This site on a STAS domain-containing protein from an unclassified Streptomyces asks a binder to satisfy several kinds of chemistry at once. An exposed strand offers backbone hydrogen bonds and has arginines around it, while the helix alongside mixes apolar side chains with glutamates. The binder here is a nanobody, and both chains are numbered sequentially, without an antibody numbering scheme. All structures and outcomes come from prediction, and no affinity has been measured.

Target: MTVRTMFSRVPGTRRLLCRGELDTDTVPALAELAEEARTDETGPLVLDMREVTFADSSAVNLLVGLRRDGPVVLIGPLSPSTRRVLEITGVLHFLEVVHADRATGGLAGGR

Starting nanobody: QVQLVESGGGLVQAGGSLRLSCGASGTNVRIYSAGWYRQASGKQRELVASISSDGSTKYADSVKGRFTISRDNAKNTVYLQMNSLKPEDTAVYYCKAFLKRGNVYEVYWGQGTQVTVSS

This is the structural model for those sequences.
């Protein structure tokens, strides 16, 4: 069963919801949403990555570029494959990943 | 409601041509990127051609030089021109599109259209 790829921006925020595959065919759309969010709003860019099932080097390049331009927070847990790509590239040292914690009703610090 | 609708399939003699169309409909819906896939009986679905948001294209080796993907953004439609058709091109052809509506991008598939090439 394949998760249908969907990206969306929560209206009035810098929060992007990501589902499915981040690759050379889809990453440009996510980049456009991120740029719109940064143009329209302030604060850290928040990417909810919990439903991402695949990420390749184009996704890594996007995330590095976004972090270079300003604060970025990823909402995890990340899928094993996504986490592996970010670990292998060393990018996890530069990206803040927070765990959604249902008990606190929000984000918990750390991995 | 958002829909992708294919048309243009049918029966054609080997060496003939067909033009498939894939129209996206819905309030404020635009095609961001799209592709045509085909599935022959008993085989896996395969990419035939794709077109990105900037207009760049990719083709399967088996159709290169014979098929052309194009788009008309004003009509919210993607086309597959299929020339020099061979019996091996017989398949159900599916449109896949990454559709944008407001702040949402989402992948949709059409229902498929049958192409049959007789020898």
């Amino acid at each position: 069963m394949t998760v249908r790829t969907m990206f969306s921006r929560v209206p009035g925020t810098r929060r992007l919801l990501c589902r499915g595959e981040l690759d050379t065919d889809t990453v440009p759309a996510l980049a456009e949403l991120a740029e719109e969010a940064r143009t329209d709003e302030t604060g850290p860019l928040v990417l909810d990555m919990r439903e991402v099932t695949f990420a390749d080097s184009s996704a890594v390049n996007l995330l590095v570029g976004l972090r270079r331009d300003g604060p970025v927070v990823l909402i995890g847990p990340l899928s094993p494959s996504t986490r592996r790509v970010l670990e292998i590239t060393g990018v996890l040292h530069f990206l803040e990943v927070v765990h959604a914690d249902r008990a606190t009703g929000g984000l918990a610090g750390g991995r | 409601q958002v829909q992708l609708v294919e048309s243009g399939g049918g029966l054609v003699q080997a060496g003939g041509s067909l033009r498939l169309s894939c129209g996206a409909s819905g309030t404020n819906v635009r095609i961001y990127s799209a592709g045509w896939y085909r599935q022959a009986s008993g085989k896996q679905r395969e990419l035939v051609a794709s077109i990105s948001s900037d207009g760049s294209t990719k083709y399967a080796d088996s159709v290169k030089g014979r098929f052309t993907i194009s788009r008309d953004n004003a009509k919210n439609t993607v086309y597959l021109q299929m020339n020099s058709l061979k019996p091996e091109d017989t398949a159900v052809y599916y449109c896949k599109a990454f559709l944008k509506r407001g702040n949402v991008y989402e992948v949709y598939w059409g229902q498929g259209t049958q192409v049959t090439v007789s020898s």

In the starting model, CDR3 runs along the target's strand, pairing with the backbone of Thr5, Phe7 and Arg9, while CDR1 meets the helix. Each candidate changes the parent sequence, meaning the best nanobody so far.

## Candidate 1

Tyr105 to Phe and Glu106 to Gly, both in CDR3, give a large predicted loss. In the parent, Tyr105 hydrogen-bonds to target Glu32, and Glu106 forms a salt bridge with target Arg19. Phe lacks the hydroxyl, and Gly gives up the whole side chain while loosening the backbone. The complex cannot be modelled reliably, and either change could be responsible.

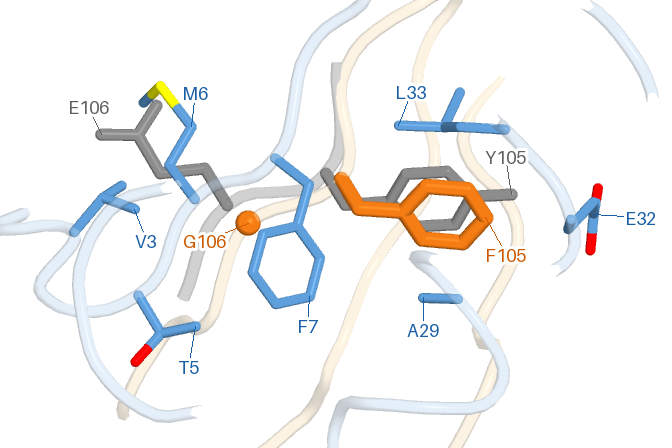
Tyr105 to Phe and Glu106 to Gly near target Met6, Phe7 and Glu32, with old side chains gray, new ones orange and target residues blue. The close-ups each come from a single predicted structure, whose polar contacts are dashed; the text goes by what most predictions agree on, which may be fewer bonds.

## Candidate 2

Glu106 to Asn, on its own, is predicted to bind far more weakly. The glutamate lies against target Arg4 and Met6 and reaches Arg19 with its charge. Asn is shorter, neutral and less suited to an extended strand. Any of these could matter, but the placement is too uncertain to show which.

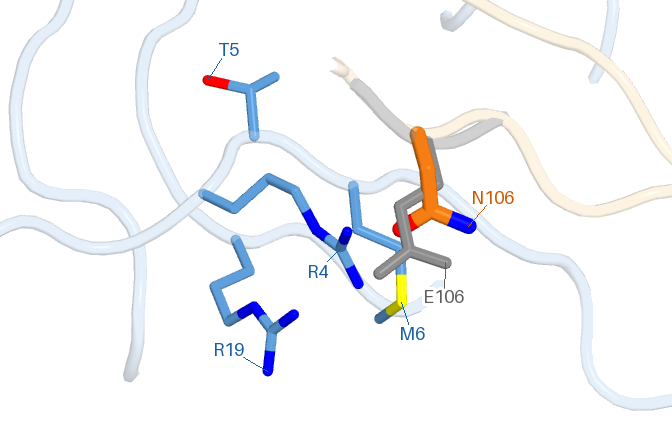
Glu106 to Asn beside target Arg4, Met6 and Arg19.

## Candidate 3

Tyr32 to Ile in CDR1, with Val104 to Ile in CDR3, is far inferior by the score. Tyr32 covers target Pro28, Ala29 and Glu32 and hydrogen-bonds to the latter two, which an Ile side chain cannot do. Val104 rests against target Met6 and Ser8, where Ile adds bulk. With no dependable model, the two effects stay entangled.

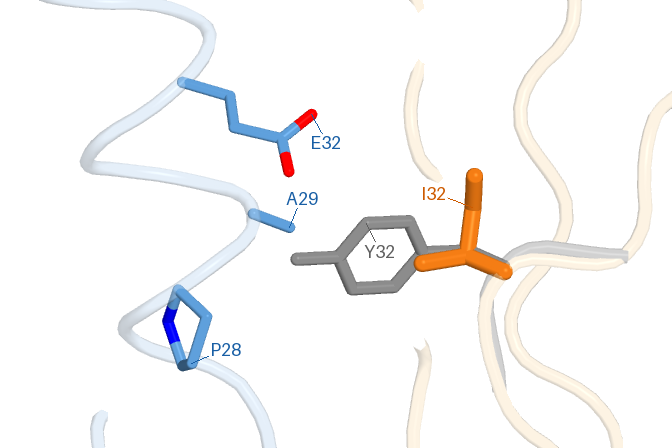
Tyr32 to Ile, laid onto the parent's pose, near target Pro28, Ala29 and Glu32.

## Candidate 4

A large predicted loss follows Phe98 to Asn and Tyr105 to Leu in CDR3. Phe98 ordinarily touches target Thr5, Phe7, Thr26 and Ala29, and Tyr105 lies against the helix at Ala29 and Leu33. Removing both rings plausibly strips away much of the apolar contact, though the binder's position is now unresolved.

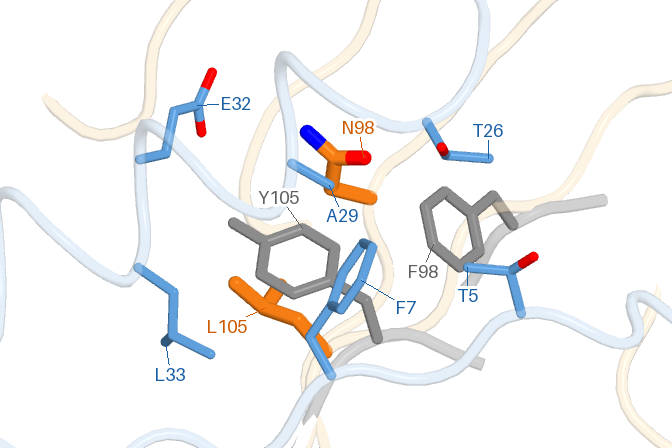
Phe98 to Asn and Tyr105 to Leu among target Phe7, Thr26, Ala29 and Leu33.

## Candidate 5

Lys58 to Ile in CDR2, with Glu106 to Asp, is predicted to impair binding severely. Lys58 has no consistent contact with the target, so suspicion falls on Asp106, which keeps the charge but may be too short for target Arg19. No reliable pose confirms this, and an indirect effect of Ile58 remains possible.

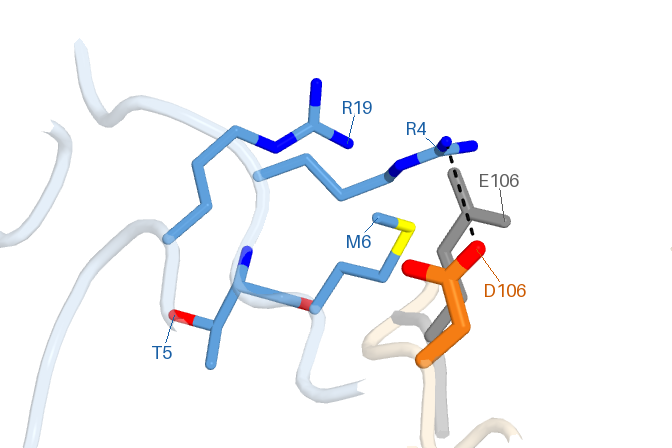
Glu106 to Asp near target Arg4, Met6 and Arg19.

## Candidate 6

Asn103 to Ala and Glu106 to Gly in CDR3 are together predicted to be very harmful. Asn103 pairs with target Arg9 through its backbone, which Ala could in principle still do. Gly106 again removes the side chain that reaches target Arg19, making it the likelier cause, but the model is too uncertain to clear Ala103.

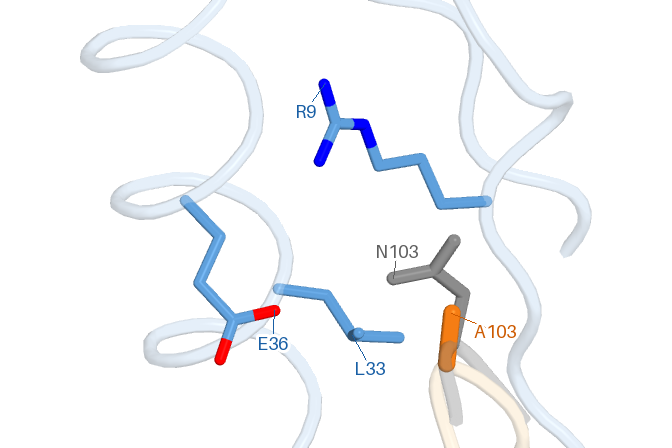
Asn103 to Ala near target Arg9, Leu33 and Glu36.

## Candidate 7

Asn103 to Phe with Tyr105 to His is inferior by the score. This puts a bulky ring where Asn103 meets target Arg9, and a smaller, more polar one where Tyr105 meets target Ala29 and Leu33. No trustworthy arrangement emerges, so the new contacts cannot be read.

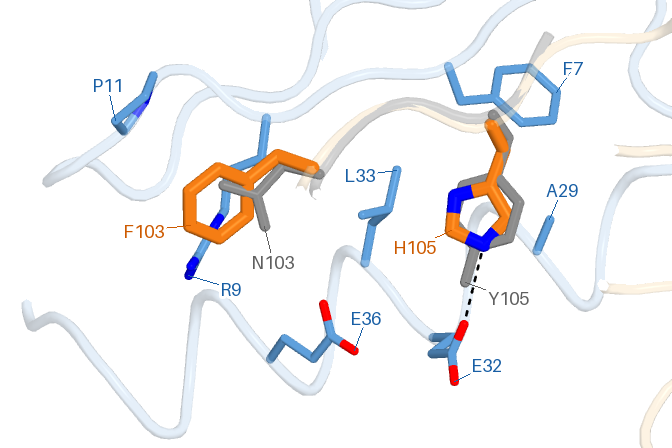
Asn103 to Phe and Tyr105 to His near target Arg9, Pro11, Glu32 and Leu33.

## Candidate 8

Asn103 to Tyr is predicted to be harmless, scoring about level with the parent. The backbone hydrogen bond and the packing with target Arg9 survive, and the ring also reaches target Pro11. There is evidently room here, but the extra contact brings no clear benefit, and the change is not kept.

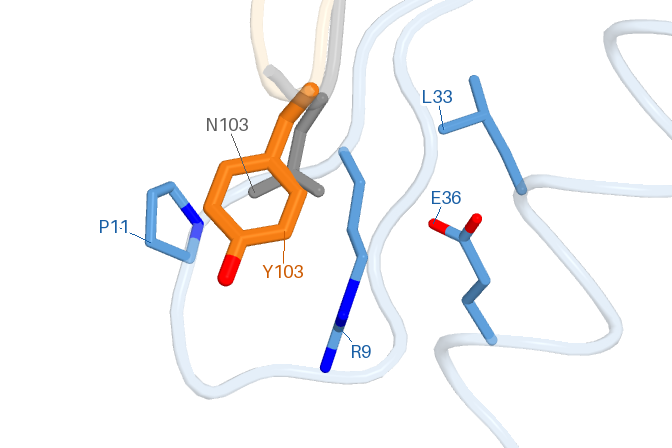
Asn103 to Tyr beside target Arg9 and Pro11.

## Candidate 9

With Phe98 to Ala and Asn103 to Thr, the nanobody is predicted to bind more weakly. Ala leaves only a methyl where the ring met target Thr5, Phe7, Thr26 and Ala29, while Thr adds branching beside target Arg9. An underfilled space at position 98 is a reasonable guess, though the pose is uncertain and neither change is isolated.

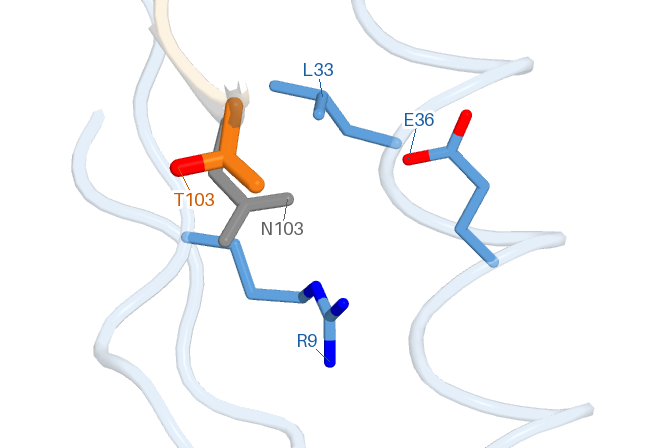
Asn103 to Thr near target Arg9, Leu33 and Glu36.

## Candidate 10

Phe98 to Ser and Val104 to Gln produce a large predicted loss. Both replace apolar CDR3 side chains with polar ones, the first facing target Phe7 and Ala29, the second Met6 and Ser8. Burying polar groups without partners is costly, which may be why no convincing complex is found.

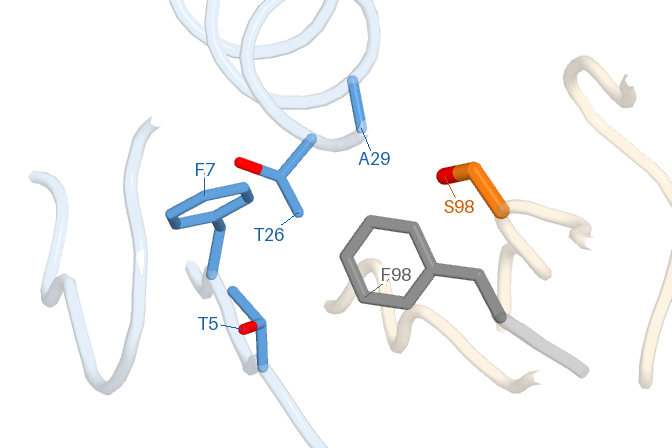
Phe98 to Ser among target Thr5, Phe7, Thr26 and Ala29.

## Candidate 11

Glu106 to Val is predicted to impair binding. Val still touches target Met6, but loses the packing with Arg4 and the salt bridge to Arg19. The loss is milder than with Asn, perhaps because Val favors a strand conformation and keeps some apolar contact. Both single changes suggest that the long acidic side chain matters.

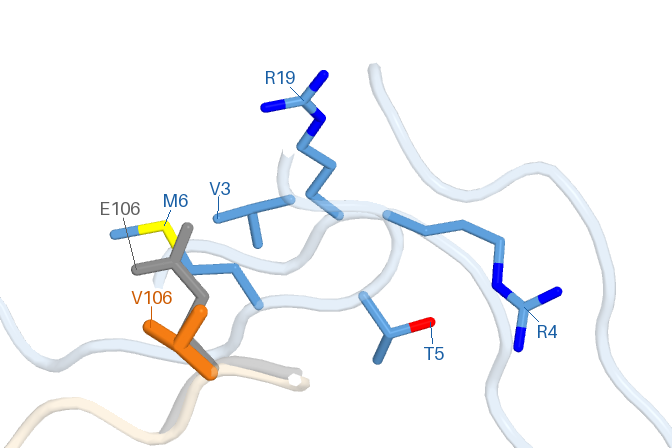
Glu106 to Val near target Arg4, Met6 and Arg19.

## Candidate 12

Tyr32 to Thr plus Val104 to Gly is far inferior by the score. Thr is probably too short to cover target Pro28 and Ala29 as the CDR1 ring does. Gly gives up the side-chain contact with target Met6 and Ser8 and may slacken the CDR3 strand. The binder cannot be placed with confidence, so both explanations remain inferences.

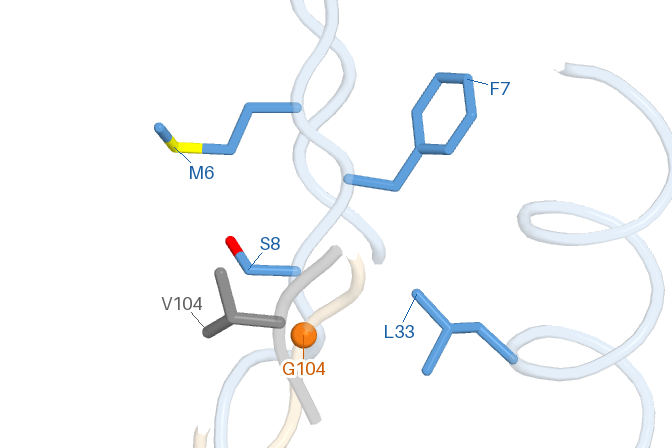
Val104 to Gly near target Met6, Phe7 and Ser8.

## Candidate 13

Tyr32 to Asn and Phe98 to Trp are predicted to weaken binding greatly. Asn removes the ring lying on the target helix at Pro28 and Ala29, while Trp puts a larger one into the space by target Phe7 and Thr26. Lost coverage or crowding could each be to blame, and the modelled complex is too doubtful to decide.

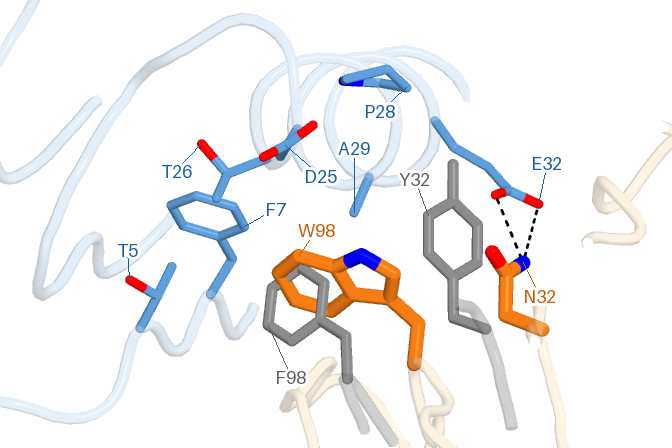
Tyr32 to Asn and Phe98 to Trp near target Phe7, Thr26, Pro28 and Ala29.

## Candidate 14

Tyr105 to His, now alone, gives a predicted loss. His keeps the backbone pairing with target Phe7, the contact with Ala29 and Leu33, and a hydrogen bond to Glu32. The contacts therefore do not explain the result, although a smaller, more polar ring may cover this apolar patch less well.

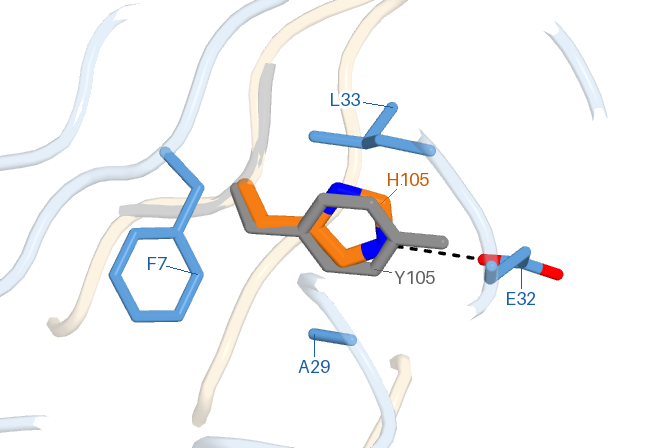
Tyr105 to His among target Phe7, Ala29, Glu32 and Leu33.

## Candidate 15

Lys100 to Arg and Val107 to Ala, both in CDR3, are predicted to improve binding. Lys100 forms a salt bridge only with target Glu36, whereas Arg's broad guanidinium engages Glu32 as well. Ala107 keeps the backbone pairing with target Thr5, but loses Val's packing there and its backbone hydrogen bond to Arg4. The added salt bridge is an attractive explanation, though neither change is tested alone. Both enter the parent sequence.

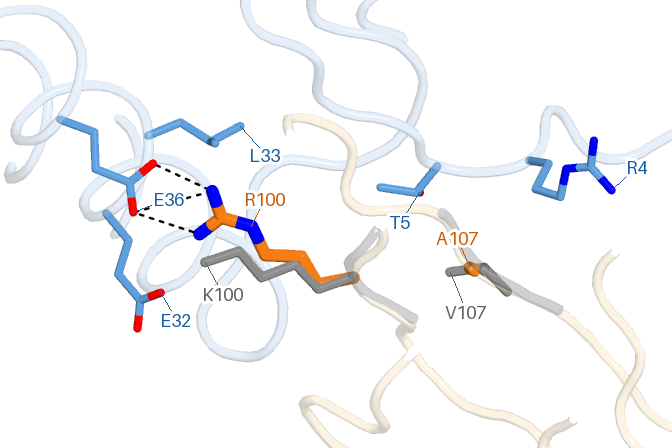
Lys100 to Arg and Val107 to Ala near target Arg4, Thr5, Glu32 and Glu36.

## Candidate 16

Against this new parent, Asn103 to Tyr with Val104 to Ile is inferior by the score. Tyr103 again holds target Arg9 and reaches Pro11, and Ile104 touches Met6 and Ser8 just as Val does, so no lost contact accounts for it. Since Tyr103 is neutral in the earlier parent, the extra bulk of Ile is the more likely cause.

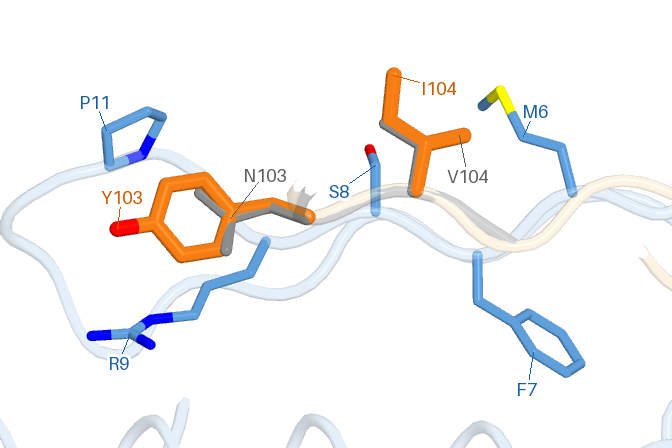
Asn103 to Tyr and Val104 to Ile along target Met6, Ser8, Arg9 and Pro11.

## Candidate 17

Phe98 to Leu brings a predicted gain. Where Phe sits against target Thr5, Phe7, Thr26 and Ala29, Leu only grazes Asp25, Thr26 and Ala29. Meanwhile, the binder's Tyr105 gains packing against target Phe7. Leu may let that neighbor settle while still filling space that Ala, Ser or Asn would leave open. The change is carried forward.

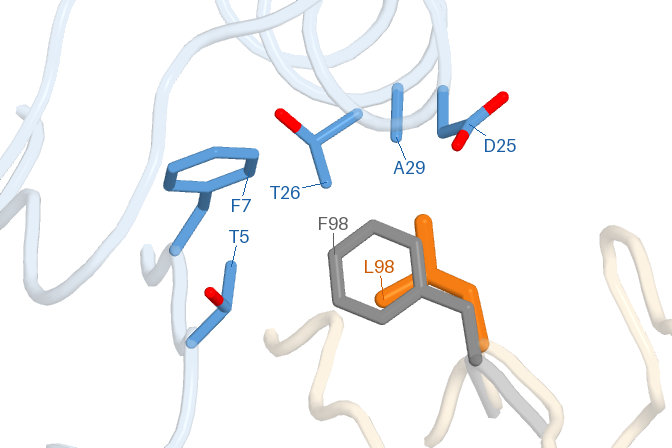
Phe98 to Leu near target Phe7, Asp25, Thr26 and Ala29.

## Candidate 18

Arg100 to Phe with Glu106 to Asp is predicted to be very harmful. In this parent, Arg100 bridges target Glu32 and Glu36, and Glu106 bridges target Arg4 and Arg19. Phe removes the positive charge and Asp shortens the reach of the negative one, so both sets of salt bridges are at risk. No credible pose remains, and the parent stands.

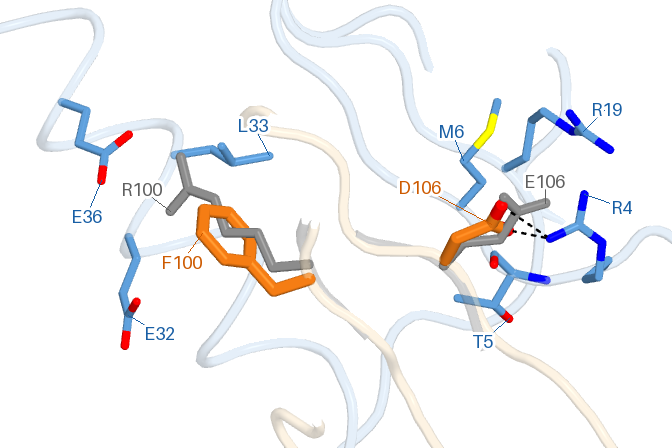
Arg100 to Phe and Glu106 to Asp near target Arg4, Arg19, Glu32 and Glu36.

## What the predictions favor

The best design is candidate 17, carrying Phe98 to Leu, Lys100 to Arg and Val107 to Ala. It is far superior to the start by the score, and its interface is confidently modelled.

Final nanobody: QVQLVESGGGLVQAGGSLRLSCGASGTNVRIYSAGWYRQASGKQRELVASISSDGSTKYADSVKGRFTISRDNAKNTVYLQMNSLKPEDTAVYYCKALLRRGNVYEAYWGQGTQVTVSS

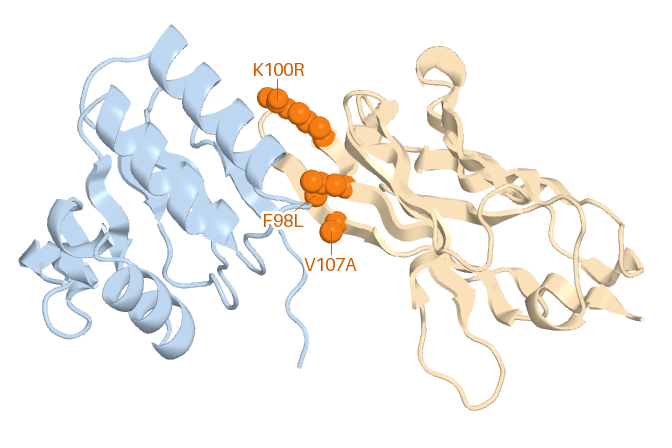
The final complex, with the target pale blue, the binder pale orange and side chains that differ from the start as orange spheres.

The predictions favor a CDR3 that pairs its backbone with the target's strand: binder positions 103, 105 and 107 meet target Arg9, Phe7 and Thr5. Along that stretch, position 103 accepts Asn or Tyr, Val seems to suit 104, and Ala suffices at 107 alongside Arg100. Tyr is preferred at 105, where it covers target Phe7, Ala29 and Leu33 and hydrogen-bonds to Glu32. Nearby, position 98 does better with the medium-sized, apolar Leu than with Phe.

Around this core, the target appears to want long side chains of complementary charge. The binder's Glu106 faces target Arg4 and Arg19, and its Arg100 faces Glu32 and Glu36. In the final model, binder Arg30 also pairs with target Glu32, Tyr32 covers Pro28 and Ala29, and Tyr108 rests against Arg4.

The clearest things to avoid are neutral replacements for Glu106 and His in place of Tyr105, each a predicted loss on its own. Asp at 106, Phe at 100, replacement of Tyr32 or Val104, and small, polar or oversized residues at 98 also look unfavorable, though that evidence comes only from paired changes.